The target is a bacterial DUF7674 domain-containing protein.

Target sequence: MGRDRIIIKDQFIDQLVAVCPSFGASWQRFKMEWIGNPVLSEDDGDGTLPHYLLLSDLANHLIGLLERGETESFPAIFGVVEDWVVHGEHYVSEAAIVGLLEDLTAPHRYTTSHPSRFIPWLGPESIKWWSEVIDFWKRLDSGNFRPLAID

Starting minibinder sequence: SQEEIIEKSLEAFEEGLEEQDREFDPEEVEEVKEAGKEILEEIFEEGELPGFLDKVIEKLANNEFLNQLDELTRIAYQLAFIEAVASVRFDALQ

Structure prediction before any mutation:
Amino acid sequence: MGRDRIIIKDQFIDQLVAVCPSFGASWQRFKMEWIGNPVLSEDDGDGTLPHYLLLSDLANHLIGLLERGETESFPAIFGVVEDWVVHGEHYVSEAAIVGLLEDLTAPHRYTTSHPSRFIPWLGPESIKWWSEVIDFWKRLDSGNFRPLAID
Amino acid sequence: SQEEIIEKSLEAFEEGLEEQDREFDPEEVEEVKEAGKEILEEIFEEGELPGFLDKVIEKLANNEFLNQLDELTRIAYQLAFIEAVASVRFDALQ
């Protein structure tokens, strides 16, 4: 893949579903709900599907796979996520970081595991942004921030 | 800063609405901005857990003012606010 290729928002979810077919039904249902929806712009080329809603569902899906031990596709899945971060247009890189990776860092989404279980699968730029997300919360002057629970 | 993120999110929200084909009631827009401001302030005060955008999505779905609006208008506001916050959040991380 050449460095001149940019992953655009019309294509990035298809790229993930190609390596994560278990999410395919969710993606199809999402498209059926939102394509042609009168709340979106009539110019579907510039109008975007509300990808952040889908990415919240994707985060839960990946956590479910992790907690069931169904991680055979994780190298490919997180390779795609790394491609989004590195080769995505601005929207795609944004969605990868604050839409998917940040959601994966949220301990309340886990039942039998914790966010750190994903770290071995993350590519180098994904790891960098994962750390920046966690560090951002530490910098907020809330007085109530707690470190992520490992256990 | 928290205030800066909130101010930029509200500005980006208005800009996002102006890009839509639909007309919005200016008084209604100000009410949505106030609701959005309160949502962001509440999230910052809670001070827990990554997942900022997911919390925004949840609080928008439960907002009393937004839930009084017709469905298409409510969803248009919610989606515009989510996009604005996501963009401002990403800029803050850089």

All structures and binding effects described here are computational predictions, not measurements.

What happens if Leu79Arg is made in the binder's fifth helix?

Result: The mutant scores far below the starting design. Leucine packs against the target's Trp34 and Pro50. Arginine keeps the proline contact, reaches Leu40 and hydrogen-bonds to the Thr48 backbone, but leaves Trp34. A long, charged side chain probably fits this greasy patch less snugly than leucine.

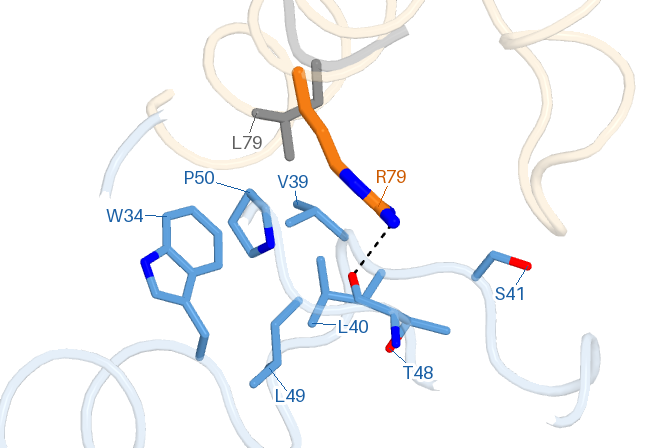
Leu79Arg near target Trp34, Leu40, Thr48 and Pro50, with the old side chain in gray, the new one in orange and target residues in blue. Throughout, dashed lines are the polar contacts of just the one model drawn; some don't hold up in repeat predictions, and the text doesn't count them.

How does Glu45Asp, in the binder's second helix, compare?

Result: Predicted binding is essentially unchanged. The replacement shortens the side chain while keeping its charge, and neither version makes lasting contact with the target. The starting design remains the running best.

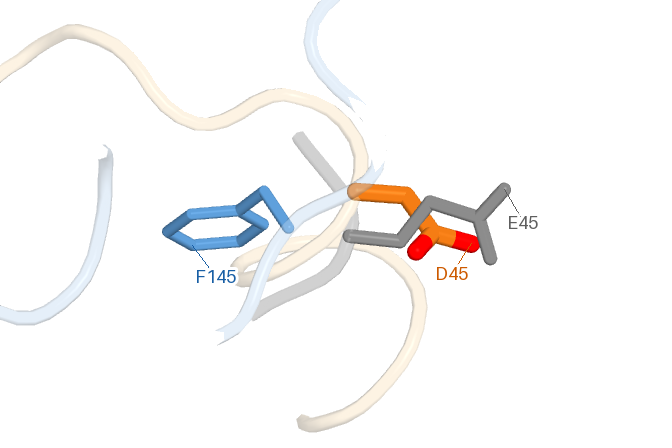
Glu45Asp, shown with target Phe145.

What about Glu45Lys/Ala86Tyr/Leu93Tyr, which reverses that charge and adds rings to the fifth helix?

Result: This combination is predicted to impair binding. Lys45 stays clear of the target. Tyr86 keeps alanine's contact with target Tyr52, adds Glu94 and Val98, and hydrogen-bonds to the Ala95 backbone. Tyr93 retains leucine's packing on Val133 and Phe136, reaches Val98, and hydrogen-bonds to Glu102 and Trp137. Elsewhere, binder Asp54 loses its hydrogen bond to target Ser56. The larger rings may shift the binder's seating, though no single replacement can be blamed.

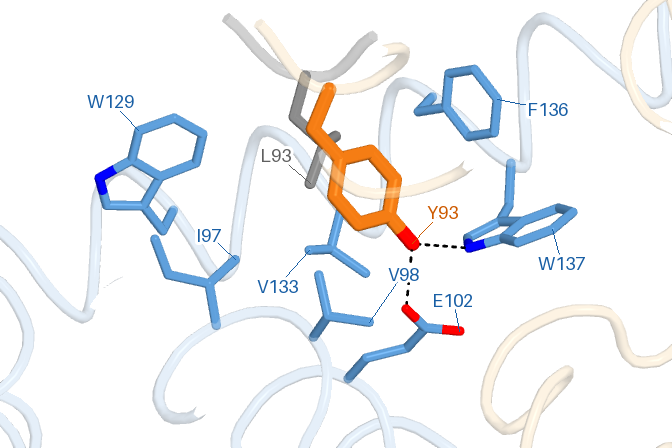
Leu93Tyr among target Val98, Glu102, Val133, Phe136 and Trp137.

How does the binder respond to Pro50Asn/Asp54Glu/Ala86Phe, spread over a loop and the third and fifth helices?

Result: Predicted binding is sharply reduced. Binder Pro50 rests on target Thr105 and Trp137, whereas asparagine packs on Thr105 and Ala106 and hydrogen-bonds to the Thr105 backbone. Glu54 preserves aspartate's salt bridge with target Arg109 but hydrogen-bonds to His108 in place of Ser56. Phe86 extends beyond target Tyr52 to Val98 and Gly99, while binder Leu53 and Arg89 lose their packing on Tyr52 and Val98, respectively. Crowding by the new ring is one possible cause.

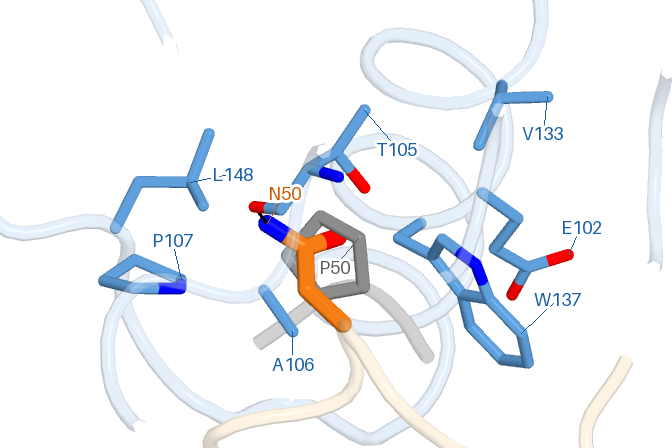
Pro50Asn beside target Thr105, Ala106 and Trp137.

What does Pro50Ile/Leu72His/Leu79Phe do, changing the same loop and the fifth helix?

Result: It scores well below the running best. Ile50 keeps proline's partners and adds target Ala106. His72 retains leucine's packing on target Pro38, hydrogen-bonds to its backbone and touches Val39. Phe79 still meets target Trp34 and Pro50 and also reaches Leu40 and Leu53. Binder Ile5 loses target Phe136, but these mostly expanded contacts do not explain so large a drop.

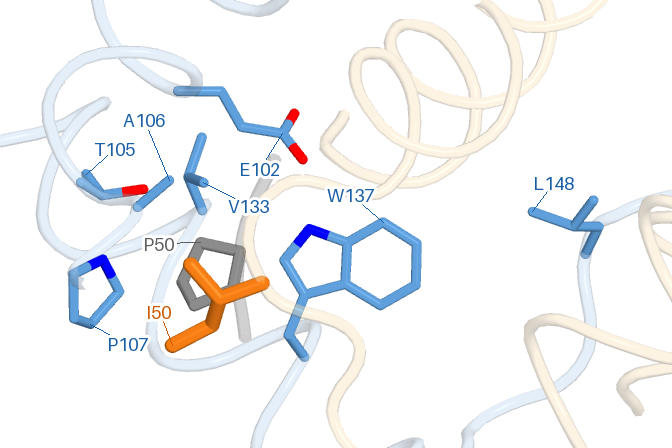
Pro50Ile with target Thr105, Ala106 and Trp137.

How does Leu72Met/Ala76Trp/Phe90Ile, all within the fifth helix, fare?

Result: The replacements are predicted to impair binding severely. Met72 adds target Val39 to the existing Pro38 contact. Where Ala76 only grazes Val39, tryptophan packs against it and hydrogen-bonds to its backbone. Binder Phe90 lies against target His90, Glu94, Ile97, Val98 and Trp129, and isoleucine keeps all but His90. Either the loss of this broad ring or the added bulk beside the target's loop could be responsible.

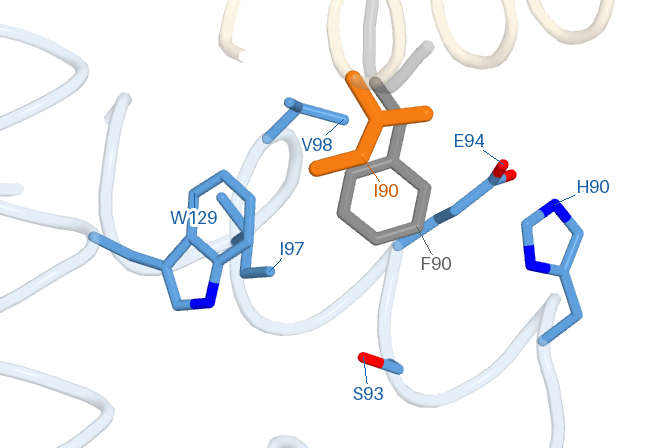
Phe90Ile among target His90, Glu94, Ile97, Val98 and Trp129.

What follows from Leu53Phe/Phe90Pro/Leu93Ile, in the third and fifth helices?

Result: Predicted binding is greatly reduced. The mutant cannot be placed reliably on the target, so its contacts are unknown. The original residues cover target Tyr52, the patch around Ile97, and Val133 and Phe136, respectively. Proline lacks the backbone hydrogen that a helix needs and removes an aromatic ring here, making it a plausible but unproven culprit.

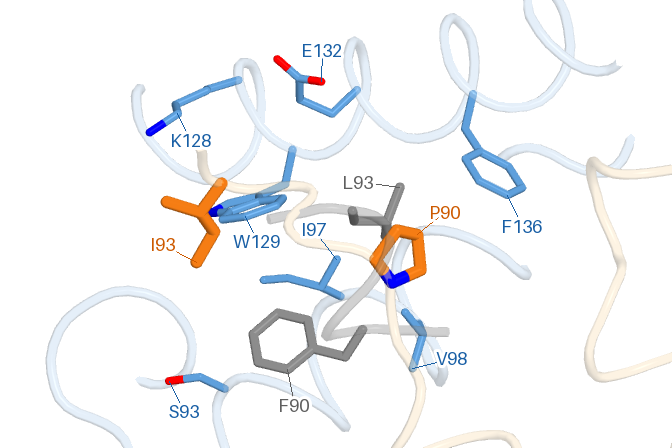
Leu93Ile and Phe90Pro, laid onto the earlier design's pose, near target Ile97, Val98, Trp129 and Phe136.

What is the effect of Asp54Pro/Ile75Trp/Ala86Leu, in those same helices?

Result: This mutant falls far below the running best. Pro54 packs on target Asp103 and Arg109 but cannot supply aspartate's salt bridge or its hydrogen bond to Ser56. Trp75 adds target Asn37 to isoleucine's partners, Trp34 and Val39. Leu86 reaches past target Tyr52 to Val98, which binder Arg89 no longer touches. Lost polar bonds and added bulk may both contribute.

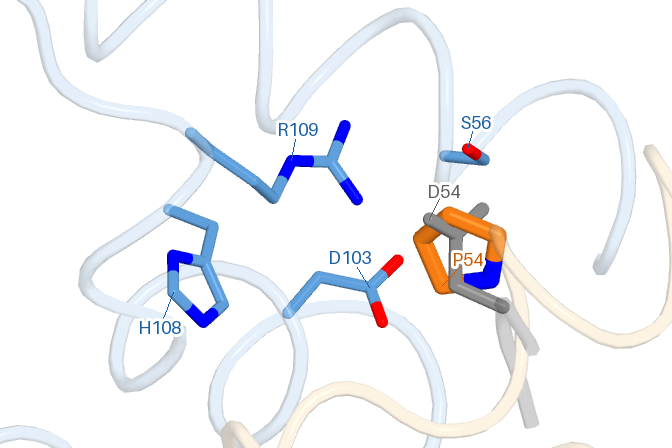
Asp54Pro beside target Ser56, Asp103 and Arg109.

What does Leu53Tyr do on its own in the third helix?

Result: A large reduction in binding is predicted. Tyrosine packs on target Tyr52 just as leucine does, but nearby binder Pro50 loses contact with target Thr105 and Trp137. The larger ring seems to gain no new partner while displacing the neighbouring loop.

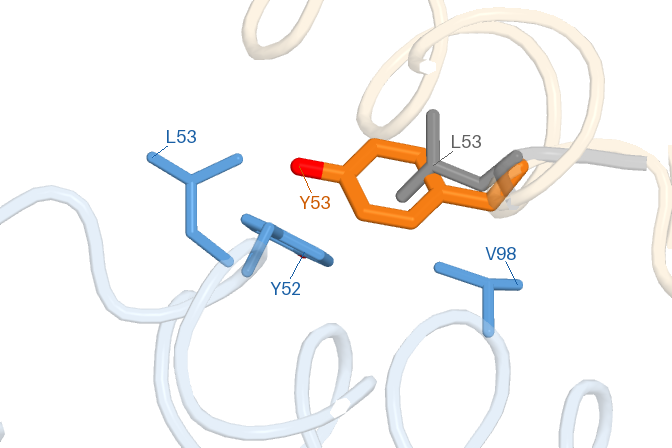
Leu53Tyr near target Tyr52, Leu53 and Val98.

How about Glu45Trp/Phe52Ile/Leu79Trp, in the second, third and fifth helices?

Result: The mutant scores much lower than the running best. Trp45 only brushes target Arg146. Ile52 preserves phenylalanine's packing on target Trp137 and the backbone hydrogen bond to Glu102. Trp79 keeps target Pro50 and adds Val39, Thr48 and Leu49, but gives up Trp34, as arginine does. A poor fit at position 79 is again plausible, though not isolated here.

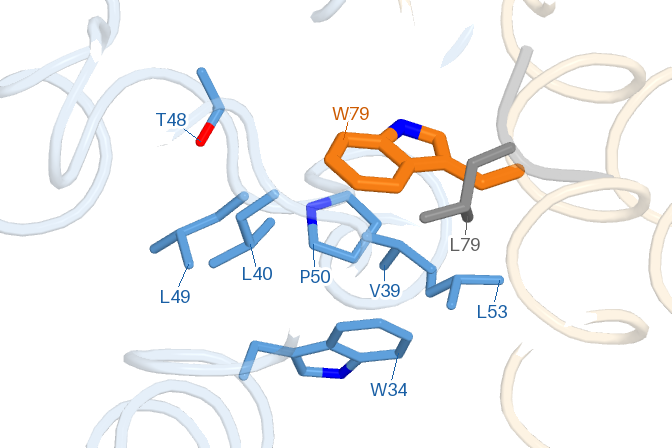
Leu79Trp among target Trp34, Val39, Thr48, Leu49 and Pro50.

What happens with the loop replacement Pro50Asn by itself?

Result: Predicted binding is improved, and this mutant becomes the running best. Packing shifts from target Thr105 and Trp137 to Thr105 and Ala106. That exchange does not clearly explain the gain, but asparagine may let the loop settle more comfortably than rigid proline. The earlier drop with Pro50Asn therefore probably comes from its companions, Asp54Glu and Ala86Phe.

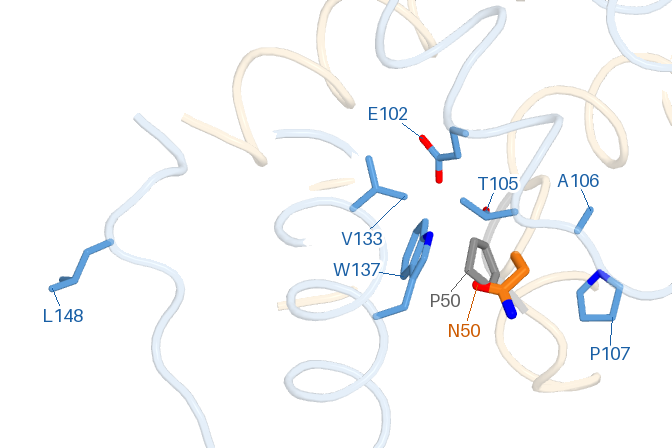
Pro50Asn alongside target Thr105, Ala106 and Trp137.

With Asn50 carried forward, what does Ala86Asn do in the fifth helix?

Result: It is predicted to impair binding greatly. Asparagine touches target Tyr52 as alanine does but finds no hydrogen-bond partner on the target. Binder Arg89 loses target Val98, and binder Phe44 and Leu49 lose interactions with Trp137, while Gln2 and Leu49 gain ones with Leu140. As the bigger residues tried here also suggest, there may be little room for more than a methyl group.

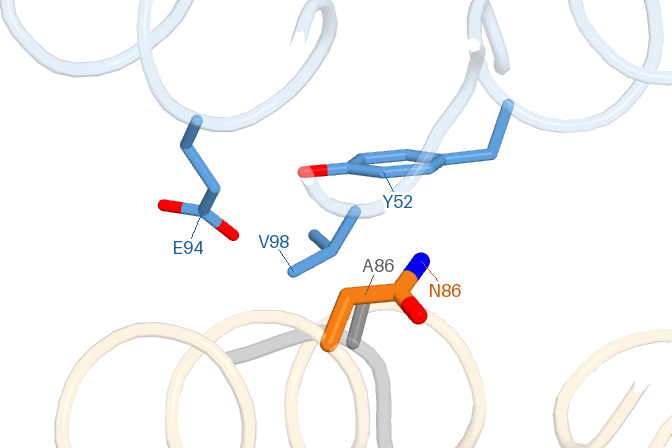
Ala86Asn near target Tyr52, Glu94 and Val98.

What comes of Glu14Asp/Gln20Lys/Asp54Ser, in the first helix, a loop and the third helix?

Result: The mutant scores above the running best and takes its place. Position 14 has no persistent target contact before or after, and Lys20 gains only a glancing one with target Asp44. Ser54 gives up the salt bridge but hydrogen-bonds to target Ser56, Asp103 and Arg109. A small, neutral hydroxyl may suit a site holding both charges, although the replacements are not tested separately.

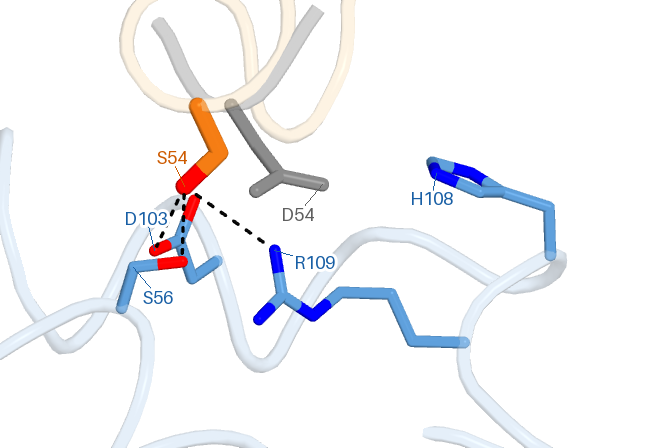
Asp54Ser among target Ser56, Asp103 and Arg109.

Building on that design, how does Leu79Met/Phe90Tyr/Gln94His fare, in the fifth helix and at the chain's end?

Result: Predicted binding drops steeply. Met79 keeps target Pro50 but exchanges Trp34 for Leu40. Tyr90 retains target His90, Glu94 and Val98 while losing Ser93, Ile97 and Trp129. His94 packs on Trp129, which glutamine only skims. The likeliest reading is that this small gain cannot offset poorer packing at positions 79 and 90.

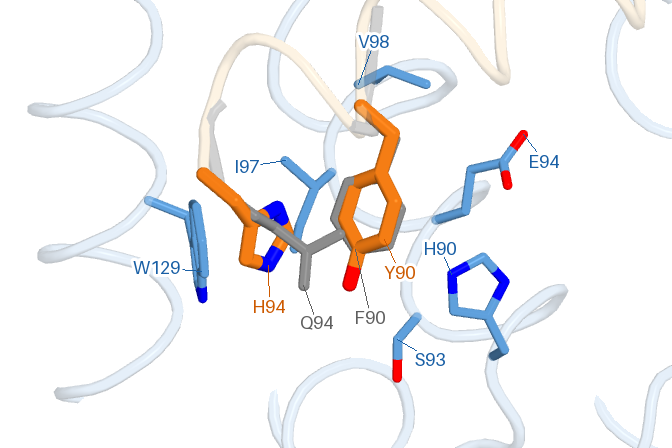
Phe90Tyr and Gln94His near target His90, Glu94, Ile97, Val98 and Trp129.

What does Gln2Arg/Thr73Asp/Arg89Ile bring, in the first and fifth helices?

Result: It is predicted to improve binding and becomes the running best. Gln2 packs on target Leu140 and Phe145. Arginine leaves Phe145 but keeps Leu140, hydrogen-bonds to its backbone and forms a salt bridge with Asp141. Position 73 stays off the interface. Ile89 keeps target Val98 and Trp137, giving up Phe136 and the salt bridge with Glu102. Binder Asn50 gains a hydrogen bond to target Thr105, and binder Leu49 packs on Leu140 and Asp141, though binder Phe44 and Leu49 lose interactions with Trp137 and Phe90 leaves Trp129. The new charge pair and a compact hydrophobe at 89 may both help, but their shares are unknown.

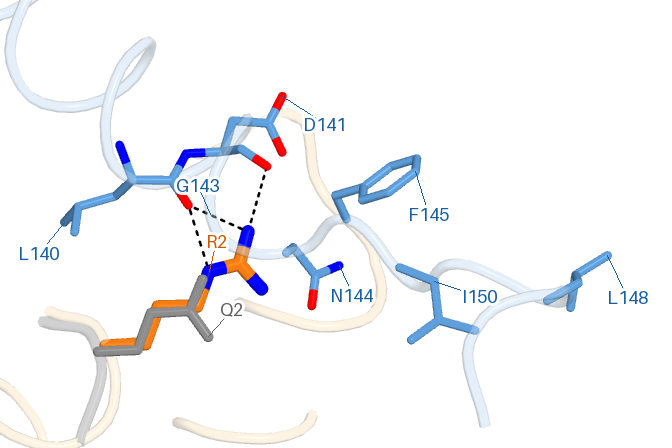
Gln2Arg beside target Leu140, Asp141 and Phe145.

The overall best design carries Gln2Arg/Glu14Asp/Gln20Lys/Pro50Asn/Asp54Ser/Thr73Asp/Arg89Ile. It scores far above the starting design, and its interface is modelled with confidence.

Final sequence: SREEIIEKSLEAFDEGLEEKDREFDPEEVEEVKEAGKEILEEIFEEGELNGFLSKVIEKLANNEFLNQLDELDRIAYQLAFIEAVASVIFDALQ

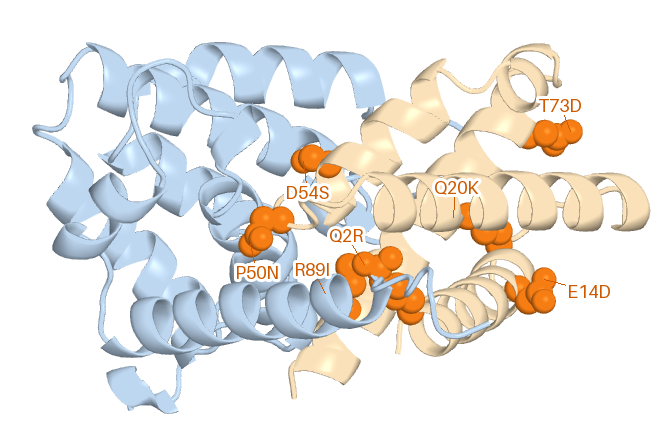
The whole final complex, with the target in pale blue, the binder in pale orange and side chains that differ from the start as orange spheres.

The predictions favor a closely fitting hydrophobic face on the binder's fifth helix. Leu72, Ile75, Ala76 and Leu79 cover the target's Trp34, Pro38, Val39 and Pro50. Binder Ile82 and Ala86, joined by Leu53 from the third helix, meet target Tyr52. Binder Ile89, Phe90, Ala92 and Leu93 cover the surface formed by target Ile97, Val98, Val133, Phe136 and Trp137.

Beside that face, the predictions favor specific polar partners: binder Asn50 by target Thr105, Ser54 among Ser56, Asp103 and Arg109, and Arg2 at Asp141. The backbone of binder Gly51 and Phe52 also hydrogen-bonds to target Glu102. Of the retained replacements, only Pro50Asn is shown to help on its own.

The clearest things to avoid are arginine at binder position 79, tyrosine at 53 and asparagine at 86. Every mutant that replaces Leu53, Leu79, Ala86 or Phe90, or puts proline into a helix, scores lower, though most carry other changes too. On this target, the predictions favor keeping snug side chains over enlarging them to reach more residues.